User: How does this minibinder sit on its target, a PIN family toxin-antitoxin protein from Schaalia cardiffensis?

Target: MSFRALLDANVLVPITVADVFLRCAEQGFYDLLWSDRIIEEVSRTLVQLNPSIPRNNIDERIQDMIRAFPQATVSDWKVFRERCPELPDSNDEHVCAAAIAGNADVIVTFNLKDFPQDALEQAELFAQGPDEFMLDLWDLKPWYPQRIVTIIDEMSDVRGLNWRDMVHRLSKAGLPKFANLITEWHYDNNAD

Starting binder: MKKIDLAFLWNEEVDIQDDIYAEVRKKGGESDDVFKEVLKEYDDEWEEYKKLKEEYKKENKRK

This is the structural model for those sequences.
């Protein structure tokens, strides 16, 4: 059974973090969800962060994500805005609405302060940081660490990085505890 | 199953973008003021990258 996770835009903007989550979803570790509003925010933020990069490259990435996950887009989230509890920033209500509309189990976000658990319990939701989400996946099944490391090795190969460089980038991008798990796995399973 | 091709940027572009966004998060969020401040802090890294990319294009054009 797959766990349903709605990904806030801030998980999808950092390329290294997004690639981990997208590859894990592609391999069936969880069912990823987003809305058209979340994808729009990702696109807008990537344009803002990358002044030297052609807009076409950003648009192509966004279309590749959508094509790879045709079932991820939550429709009709606007209908569920009235079910969203009051949040510290009303601009985050669309994320909660999408989670309710998509029957998500969790909202994954770097911005936990804007999703207080007391508020989310009213909607039978919780929020979790992406680093902790990956720790929970790692612990879910005895064979998951090996499978996850294989995914990270594939990312490393695509980027031309060795595993030590990749864990450094994972840590800096926002997954320091996950990066440490991978490091410990390599030392435990490779005396090199 | 079809694997996602996620290497749409040069590694330096991915690194710079990810570093900027990590700093935005550290400073408390994605307000326009925070974005402007952090992007200004990274102007030199972007200019150095542009120089290196132009030097690479010149080297390969002459070949």
């Amino acid at each position: 059974m797959s766990f349903r996770a709605l990904l806030d835009a801030n998980v999808l903007v950092p390329i290294t973090v997004a690639d981990v989550f997208l590859r894990c979803a592609e391999q069936g570790f969880y069912d990823l969800l987003w809305s058209d509003r979340i994808i729009e925010e990702v696109s807008r933020t990537l344009v803002q962060l990358n002044p030297s990069i052609p807009r076409n490259n950003i648009d192509e990435r966004i279309q590749d994500m959508i094509r790879a996950f045709p079932q991820a887009t939550v429709s009709d989230w606007k209908v569920f805005r009235e079910r969203c509890p009051e949040l510290p920033d009303s601009n985050d209500e669309h994320v909660c609405a999408a989670a309710i509309a998509g029957n998500a189990d969790v909202i994954v976000t770097f911005n936990l302060k804007d999703f207080p658990q007391d508020a989310l319990e009213q909607a039978e939701l919780f929020a979790q940081g992406p680093d902790e989400f990956m720790l929970d996946l790692w612990d879910l099944k005895p064979w998951y660490p090996q499978r996850i490391v294989t995914i990270i090795d594939e990312m490393s190969d695509v980027r031309g990085l060795n595993w030590r460089d990749m864990v450094h980038r994972l840590s800096k991008a926002g997954l320091p505890k996950f990066a440490n798990l991978i490091t410990e796995w390599h030392y435990d399973n490779n005396a090199d | 199953m079809k694997k996602i091709d996620l290497a749409f940027l040069w590694n330096e572009e991915v690194d710079i973008q990810d570093d900027i966004y990590a700093e935005v998060r550290k400073k408390g969020g994605e307000s326009d003021d925070v974005f402007k401040e952090v992007l200004k802090e990274y102007d030199d890294e972007w200019e150095e990258y542009k120089k290196l990319k132009e030097e690479y294009k010149k080297e390969n054009k002459r070949k």

Advisor: Mainly through its first helix. Binder Asp18 hydrogen-bonds to the backbone of target Ile15 and Thr16, while binder Asp15 and Asp19 meet a basic patch formed by target Arg159, Arg169 and Lys172. Binder Ile20 and Tyr21 surround target Leu49, together with Phe35 and Leu39 from the second helix. All structures and binding effects here are computed, not measured.

User: Does N11D/F35M leave binding intact?

Advisor: Yes, and it improves predicted binding, making this mutant the incumbent. Asn11 hydrogen-bonds to target Arg159, whereas Asp11 forms salt bridges with Arg159 and Arg169. Met35 keeps target Leu49 but loses Gln48. Charge pairing plausibly helps, though neither mutation is tested alone.

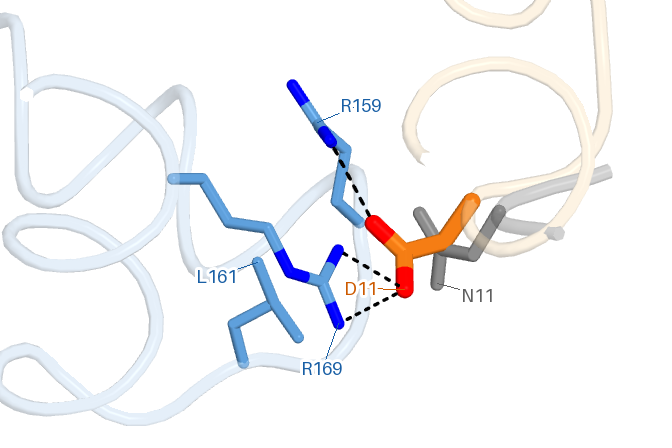
N11D beside target Arg159, Leu161 and Arg169, with the old side chain gray, the new orange and target residues blue. In every panel, a dashed line is a polar contact in that particular model; only those that persist from model to model count as bonds in the text.

User: Does the F8Y/L9A mutant still hold onto the target as well?

Advisor: Yes, about as well in the predictions, so the incumbent stays. Tyr8 keeps phenylalanine's partners and adds target Ile53, which position 9 largely releases as alanine.

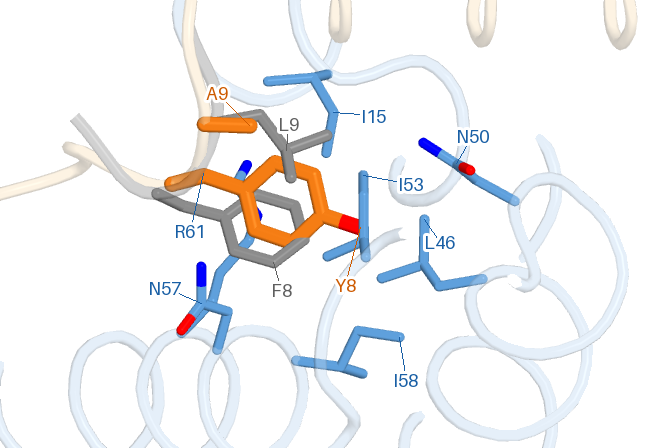
F8Y/L9A with target Ile15, Ile53, Asn57 and Arg61.

User: Should D15E/Y21I go into the affinity-maturation round?

Advisor: No; it seems to undermine modelled binding. Glu15 loses the salt bridge to target Lys172, and the smaller Ile21 no longer reaches target Asn10 or Thr45. Binder Asp18 also loses its hydrogen bonds to the target backbone. Either mutation could be responsible.

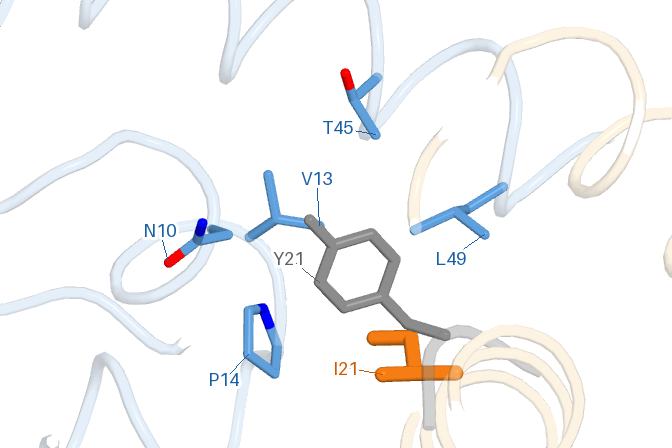
Y21I with target Asn10, Val13, Pro14, Thr45 and Leu49.

User: What's L39Y likely to do to binding?

Advisor: It is predicted to diminish it greatly. Tyr39 rests on target Leu49, as leucine does, and adds Pro51, so the contacts don't explain the drop. Perhaps this spot prefers a compact aliphatic side chain.

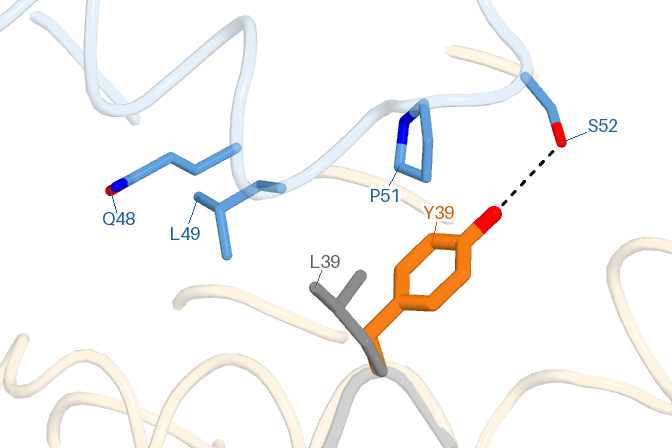
L39Y near target Leu49 and Pro51.

User: Hypothetically, would Q17M/Y49F make binding worse or better?

Advisor: Better, by prediction, and both mutations join the incumbent. Where Gln17 touches only target Leu49, Met17 nestles among Ile15, Leu46, Leu49, Asn50 and Ile53. Binder Glu13 also gains a hydrogen bond to target Asn50. Binder position 49 makes no lasting contact either way, so methionine filling a mostly hydrophobic pocket is the likelier, though unproven, cause.

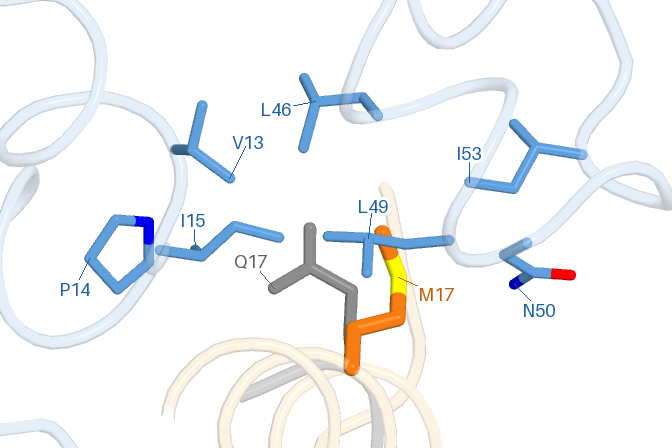
Q17M among target Ile15, Leu46, Leu49, Asn50 and Ile53.

User: Does D5N leave binding intact?

Advisor: Yes, computed binding is essentially untouched, and the incumbent stays. Asp5, in the binder's opening loop, has no stable partner, and asparagine only grazes target Asp64.

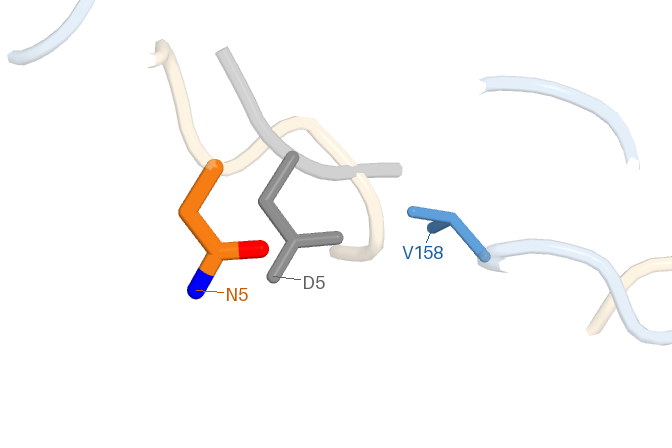
D5N with target Val158.

User: Does the L9V/M17W mutant hold on as well as the incumbent?

Advisor: No, it is predicted to hold on far less well. Val9 loses target Ile53, Trp17 loses target Leu49, and binder Glu13's hydrogen bond disappears. The rigid indole may fit poorly where methionine can bend, although valine could share the blame.

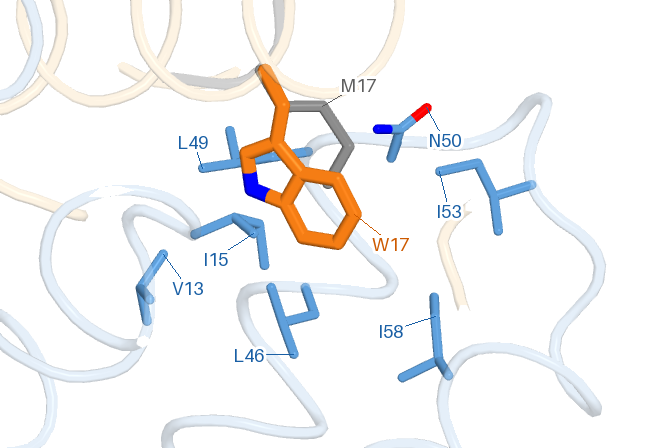
M17W among target Ile15, Leu46, Leu49 and Ile53.

User: Should V14I/D43A go into affinity maturation?

Advisor: Optional; predicted binding seems unaffected, so the incumbent stands. Ile14 lies against target Ile15 and Arg159 just as valine does, and binder position 43 has no regular target partner in either form.

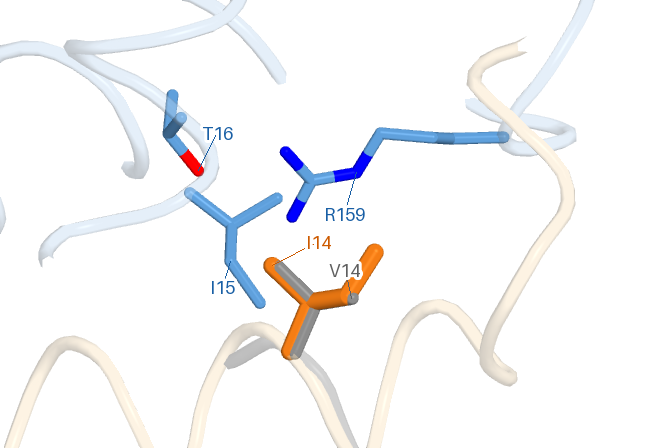
V14I beside target Ile15, Thr16 and Arg159.

User: What's M1Y/W46N likely to do?

Advisor: Likely diminish binding, the predictions say. Binder Met1 touches target Ala68 and binder Trp46 leans on target Asn50, but neither replacement keeps a lasting contact. Binder Glu13's bond to Asn50 goes too.

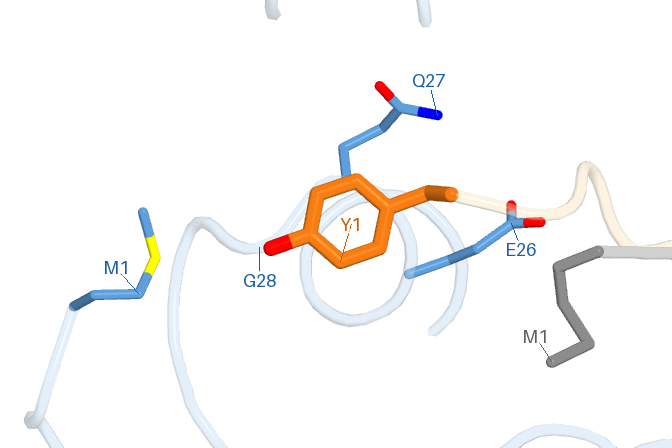
M1Y near target Glu26 and Gln27, with the old binder overlaid on the new pose.

User: Would R25Y/L39F make this binder worse or better?

Advisor: Much worse, as modelled. Arg25 lies against target Phe110 and hydrogen-bonds to the backbone of Ala173; tyrosine trades these for packing against Asn10 and Asn111. Phe39 keeps target Leu49 and adds Gln48, but binder Met35 slips off Leu49. Both sites may contribute.

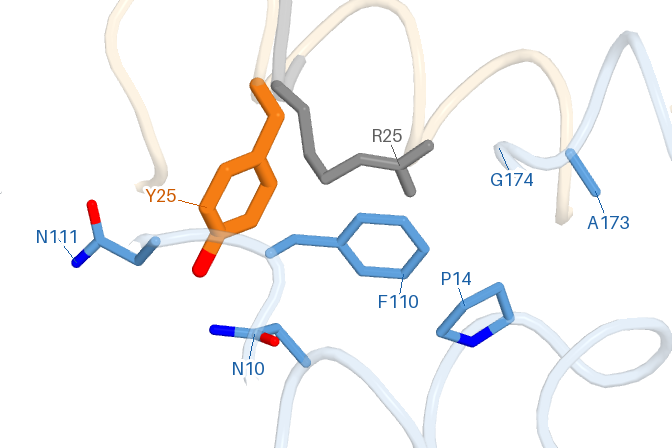
R25Y with target Asn10, Phe110, Asn111 and Ala173.

User: Does V14T/D32S leave binding intact?

Advisor: No, it impairs predicted binding. Thr14 keeps target Ile15 but loses Arg159, and Ser32 gives up a faint contact with target Gln48. Threonine is valine's size but polar, which may suit this packed position less well.

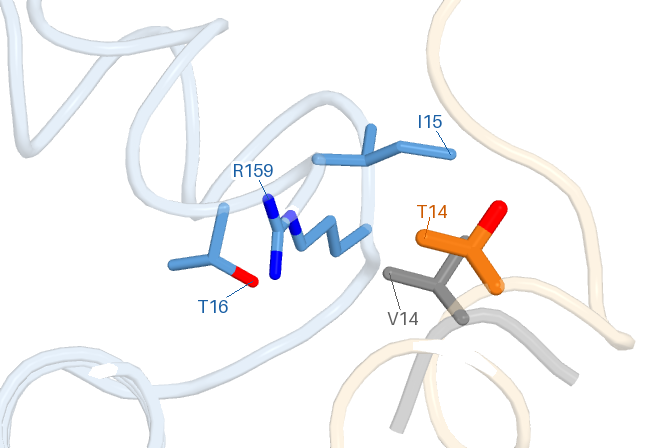
V14T beside target Ile15, Thr16 and Arg159.

User: Does the W46I mutant still hold on as well?

Advisor: No, it is expected to hold on less well. Isoleucine only brushes target Asn50 and Ser52, and binder Glu13 loses its hydrogen bond to Asn50. Tryptophan's broad ring probably supplies reach that smaller side chains lack.

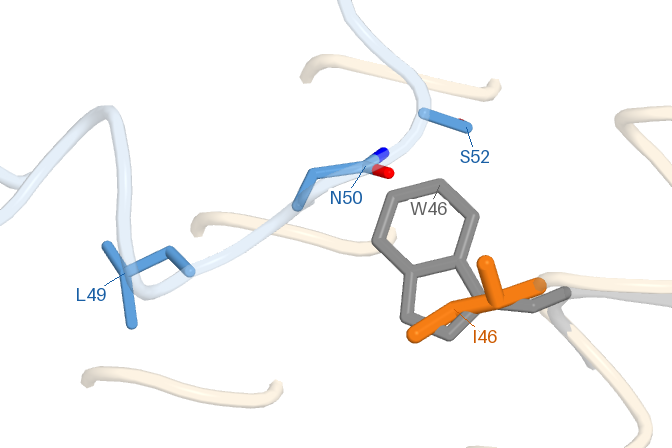
W46I near target Leu49, Asn50 and Ser52.

User: Should M17F/L39H go into the maturation round?

Advisor: No; it seems to undermine predicted binding severely. Phe17 exchanges target Ile53 for Val13. His39 stays on target Leu49, adding a hydrogen bond to its backbone and contact with Pro51, while binder Glu13's hydrogen bond is lost. Rings may fit these sites poorly despite the new contacts.

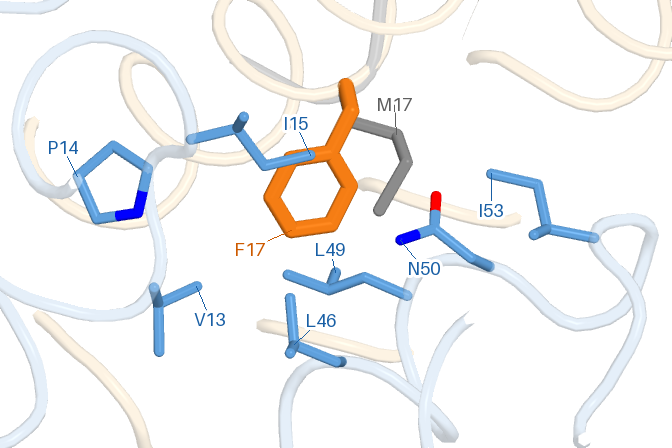
M17F among target Val13, Ile15, Leu49 and Ile53.

User: What's D15Y/D18T likely to do to binding?

Advisor: Likely diminish it sharply, by prediction. No reliable bound arrangement emerges, so the new contacts are unknown. The mutations remove the carboxylates that pair with target Arg169 and Lys172 and grip the backbone of Ile15 and Thr16, suggesting at least one is an anchor.

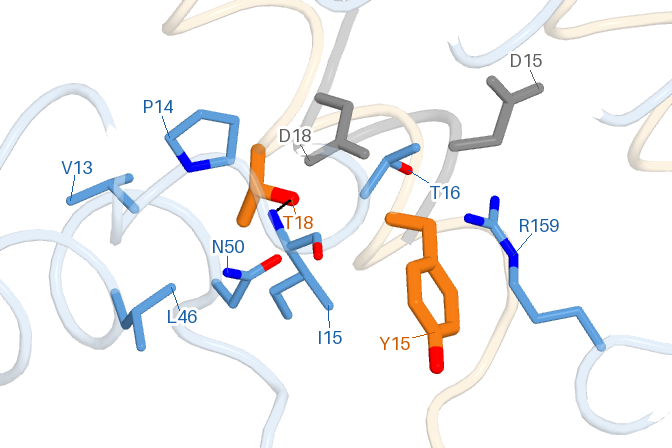
D15Y/D18T with target Pro14, Ile15, Thr16 and Arg159.

User: Hypothetically, would R25E/L39K make binding worse or better?

Advisor: Worse, in the predictions. Glu25 gives up target Phe110 and Ala173 and merely skims Asn10 and Asn111. Lys39 swaps packing against target Leu49 for a hydrogen bond to the Gln48 backbone, which apparently cannot offset the losses.

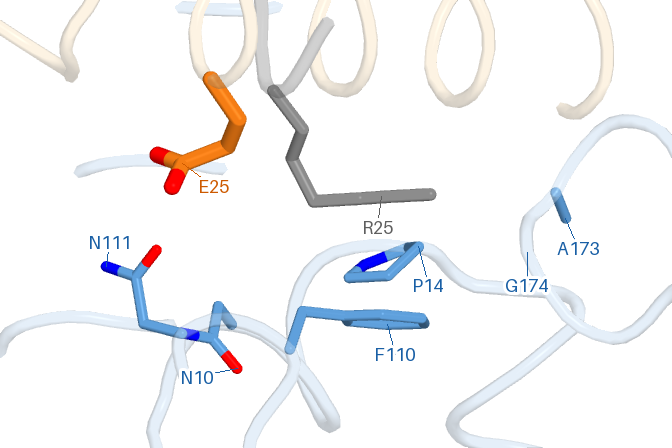
R25E with target Asn10, Phe110, Asn111 and Ala173.

User: Does M1N/F8Y leave binding intact?

Advisor: Yes, modelled binding is essentially unchanged, and the incumbent stays. Asn1 loses target Ala68. Tyr8 keeps target Arg61 but shifts from Ile15 and Asn57 to Glu60 and Asp64, hydrogen-bonding to the latter. This end of the binder seems tolerant.

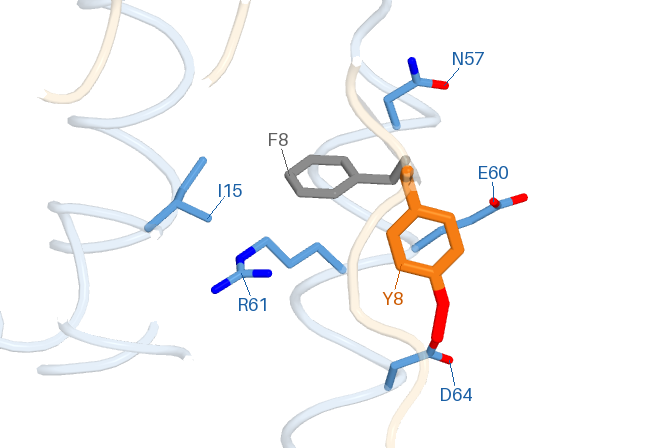
F8Y with target Asn57, Glu60, Arg61 and Asp64.

User: Does the E13K/W46A mutant hold on as well as before?

Advisor: No, its predicted hold is far weaker. Binder Glu13 and Trp46 both engage target Asn50, and this mutant reverses the charge of one and strips the ring from the other. Its placement is too uncertain to describe new contacts.

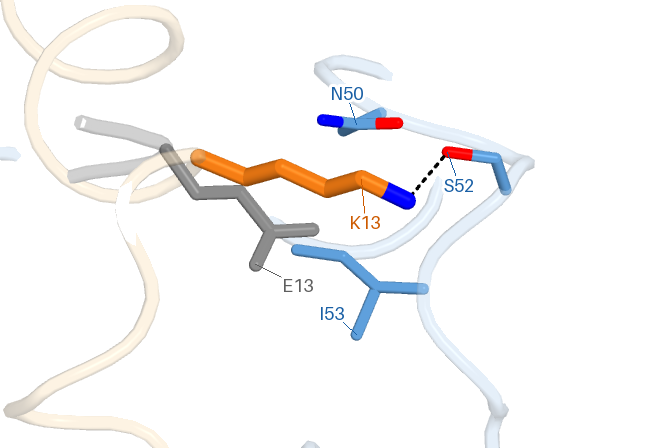
E13K near target Asn50, Ser52 and Ile53.

User: Should E13L go into affinity maturation?

Advisor: Yes; it seems to boost predicted binding, and this mutant becomes the incumbent. Leu13 trades the hydrogen bond with target Asn50 for packing against Ile53, while binder Ala7 and Trp10 gain target Arg159 and Ile15, respectively. Nonpolar packing appears to outweigh that bond, so its loss alone probably doesn't explain the earlier setbacks.

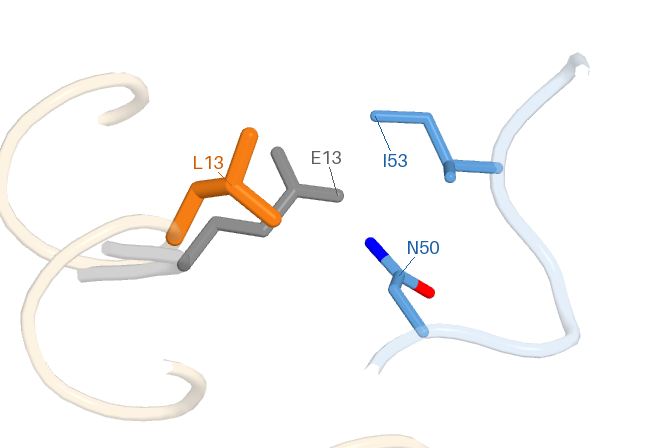
E13L beside target Asn50 and Ile53.

User: Which design comes out best overall?

Advisor: The one carrying N11D/E13L/Q17M/F35M/Y49F, which is predicted to bind far better than the start, with a confidently modelled interface.

Final binder: MKKIDLAFLWDELVDIMDDIYAEVRKKGGESDDVMKEVLKEYDDEWEEFKKLKEEYKKENKRK

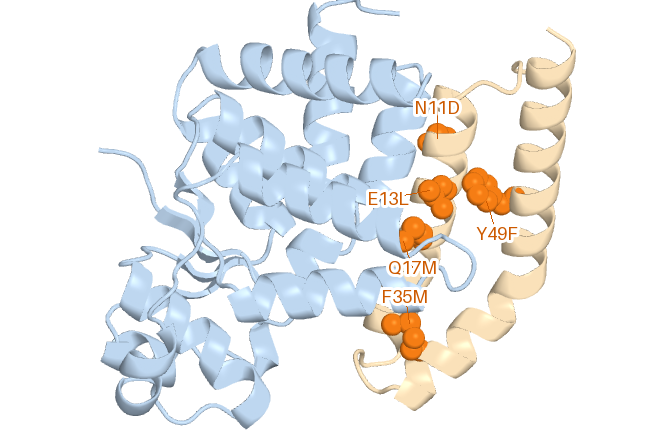
The final complex, with the target pale blue, the binder pale orange and side chains that differ from the start as orange spheres.

User: What does this target want from a binder?

Advisor: The predictions favor acidic side chains facing the target's Arg159, Arg169 and Lys172, supplied by binder Asp11, Asp15 and Asp19, with Asp18 holding the target backbone at Ile15 and Thr16.

They also favor nonpolar cover over target Ile15, Leu49 and Ile53: flexible methionine at binder position 17, surrounded by Leu13, valine or isoleucine at 14, Ile20, Tyr21, Met35 and Leu39. At the edges, binder Arg25 reaches target Phe110 and Ala173, and binder Trp46 covers target Asn50.

Single mutations argue against tyrosine at binder position 39 and isoleucine at 46. Paired mutations, less conclusively, warn against rings at 17, threonine at 14, lysine at 13, other substitutes for Leu39, and replacing Asp15, Asp18, Tyr21 or Arg25.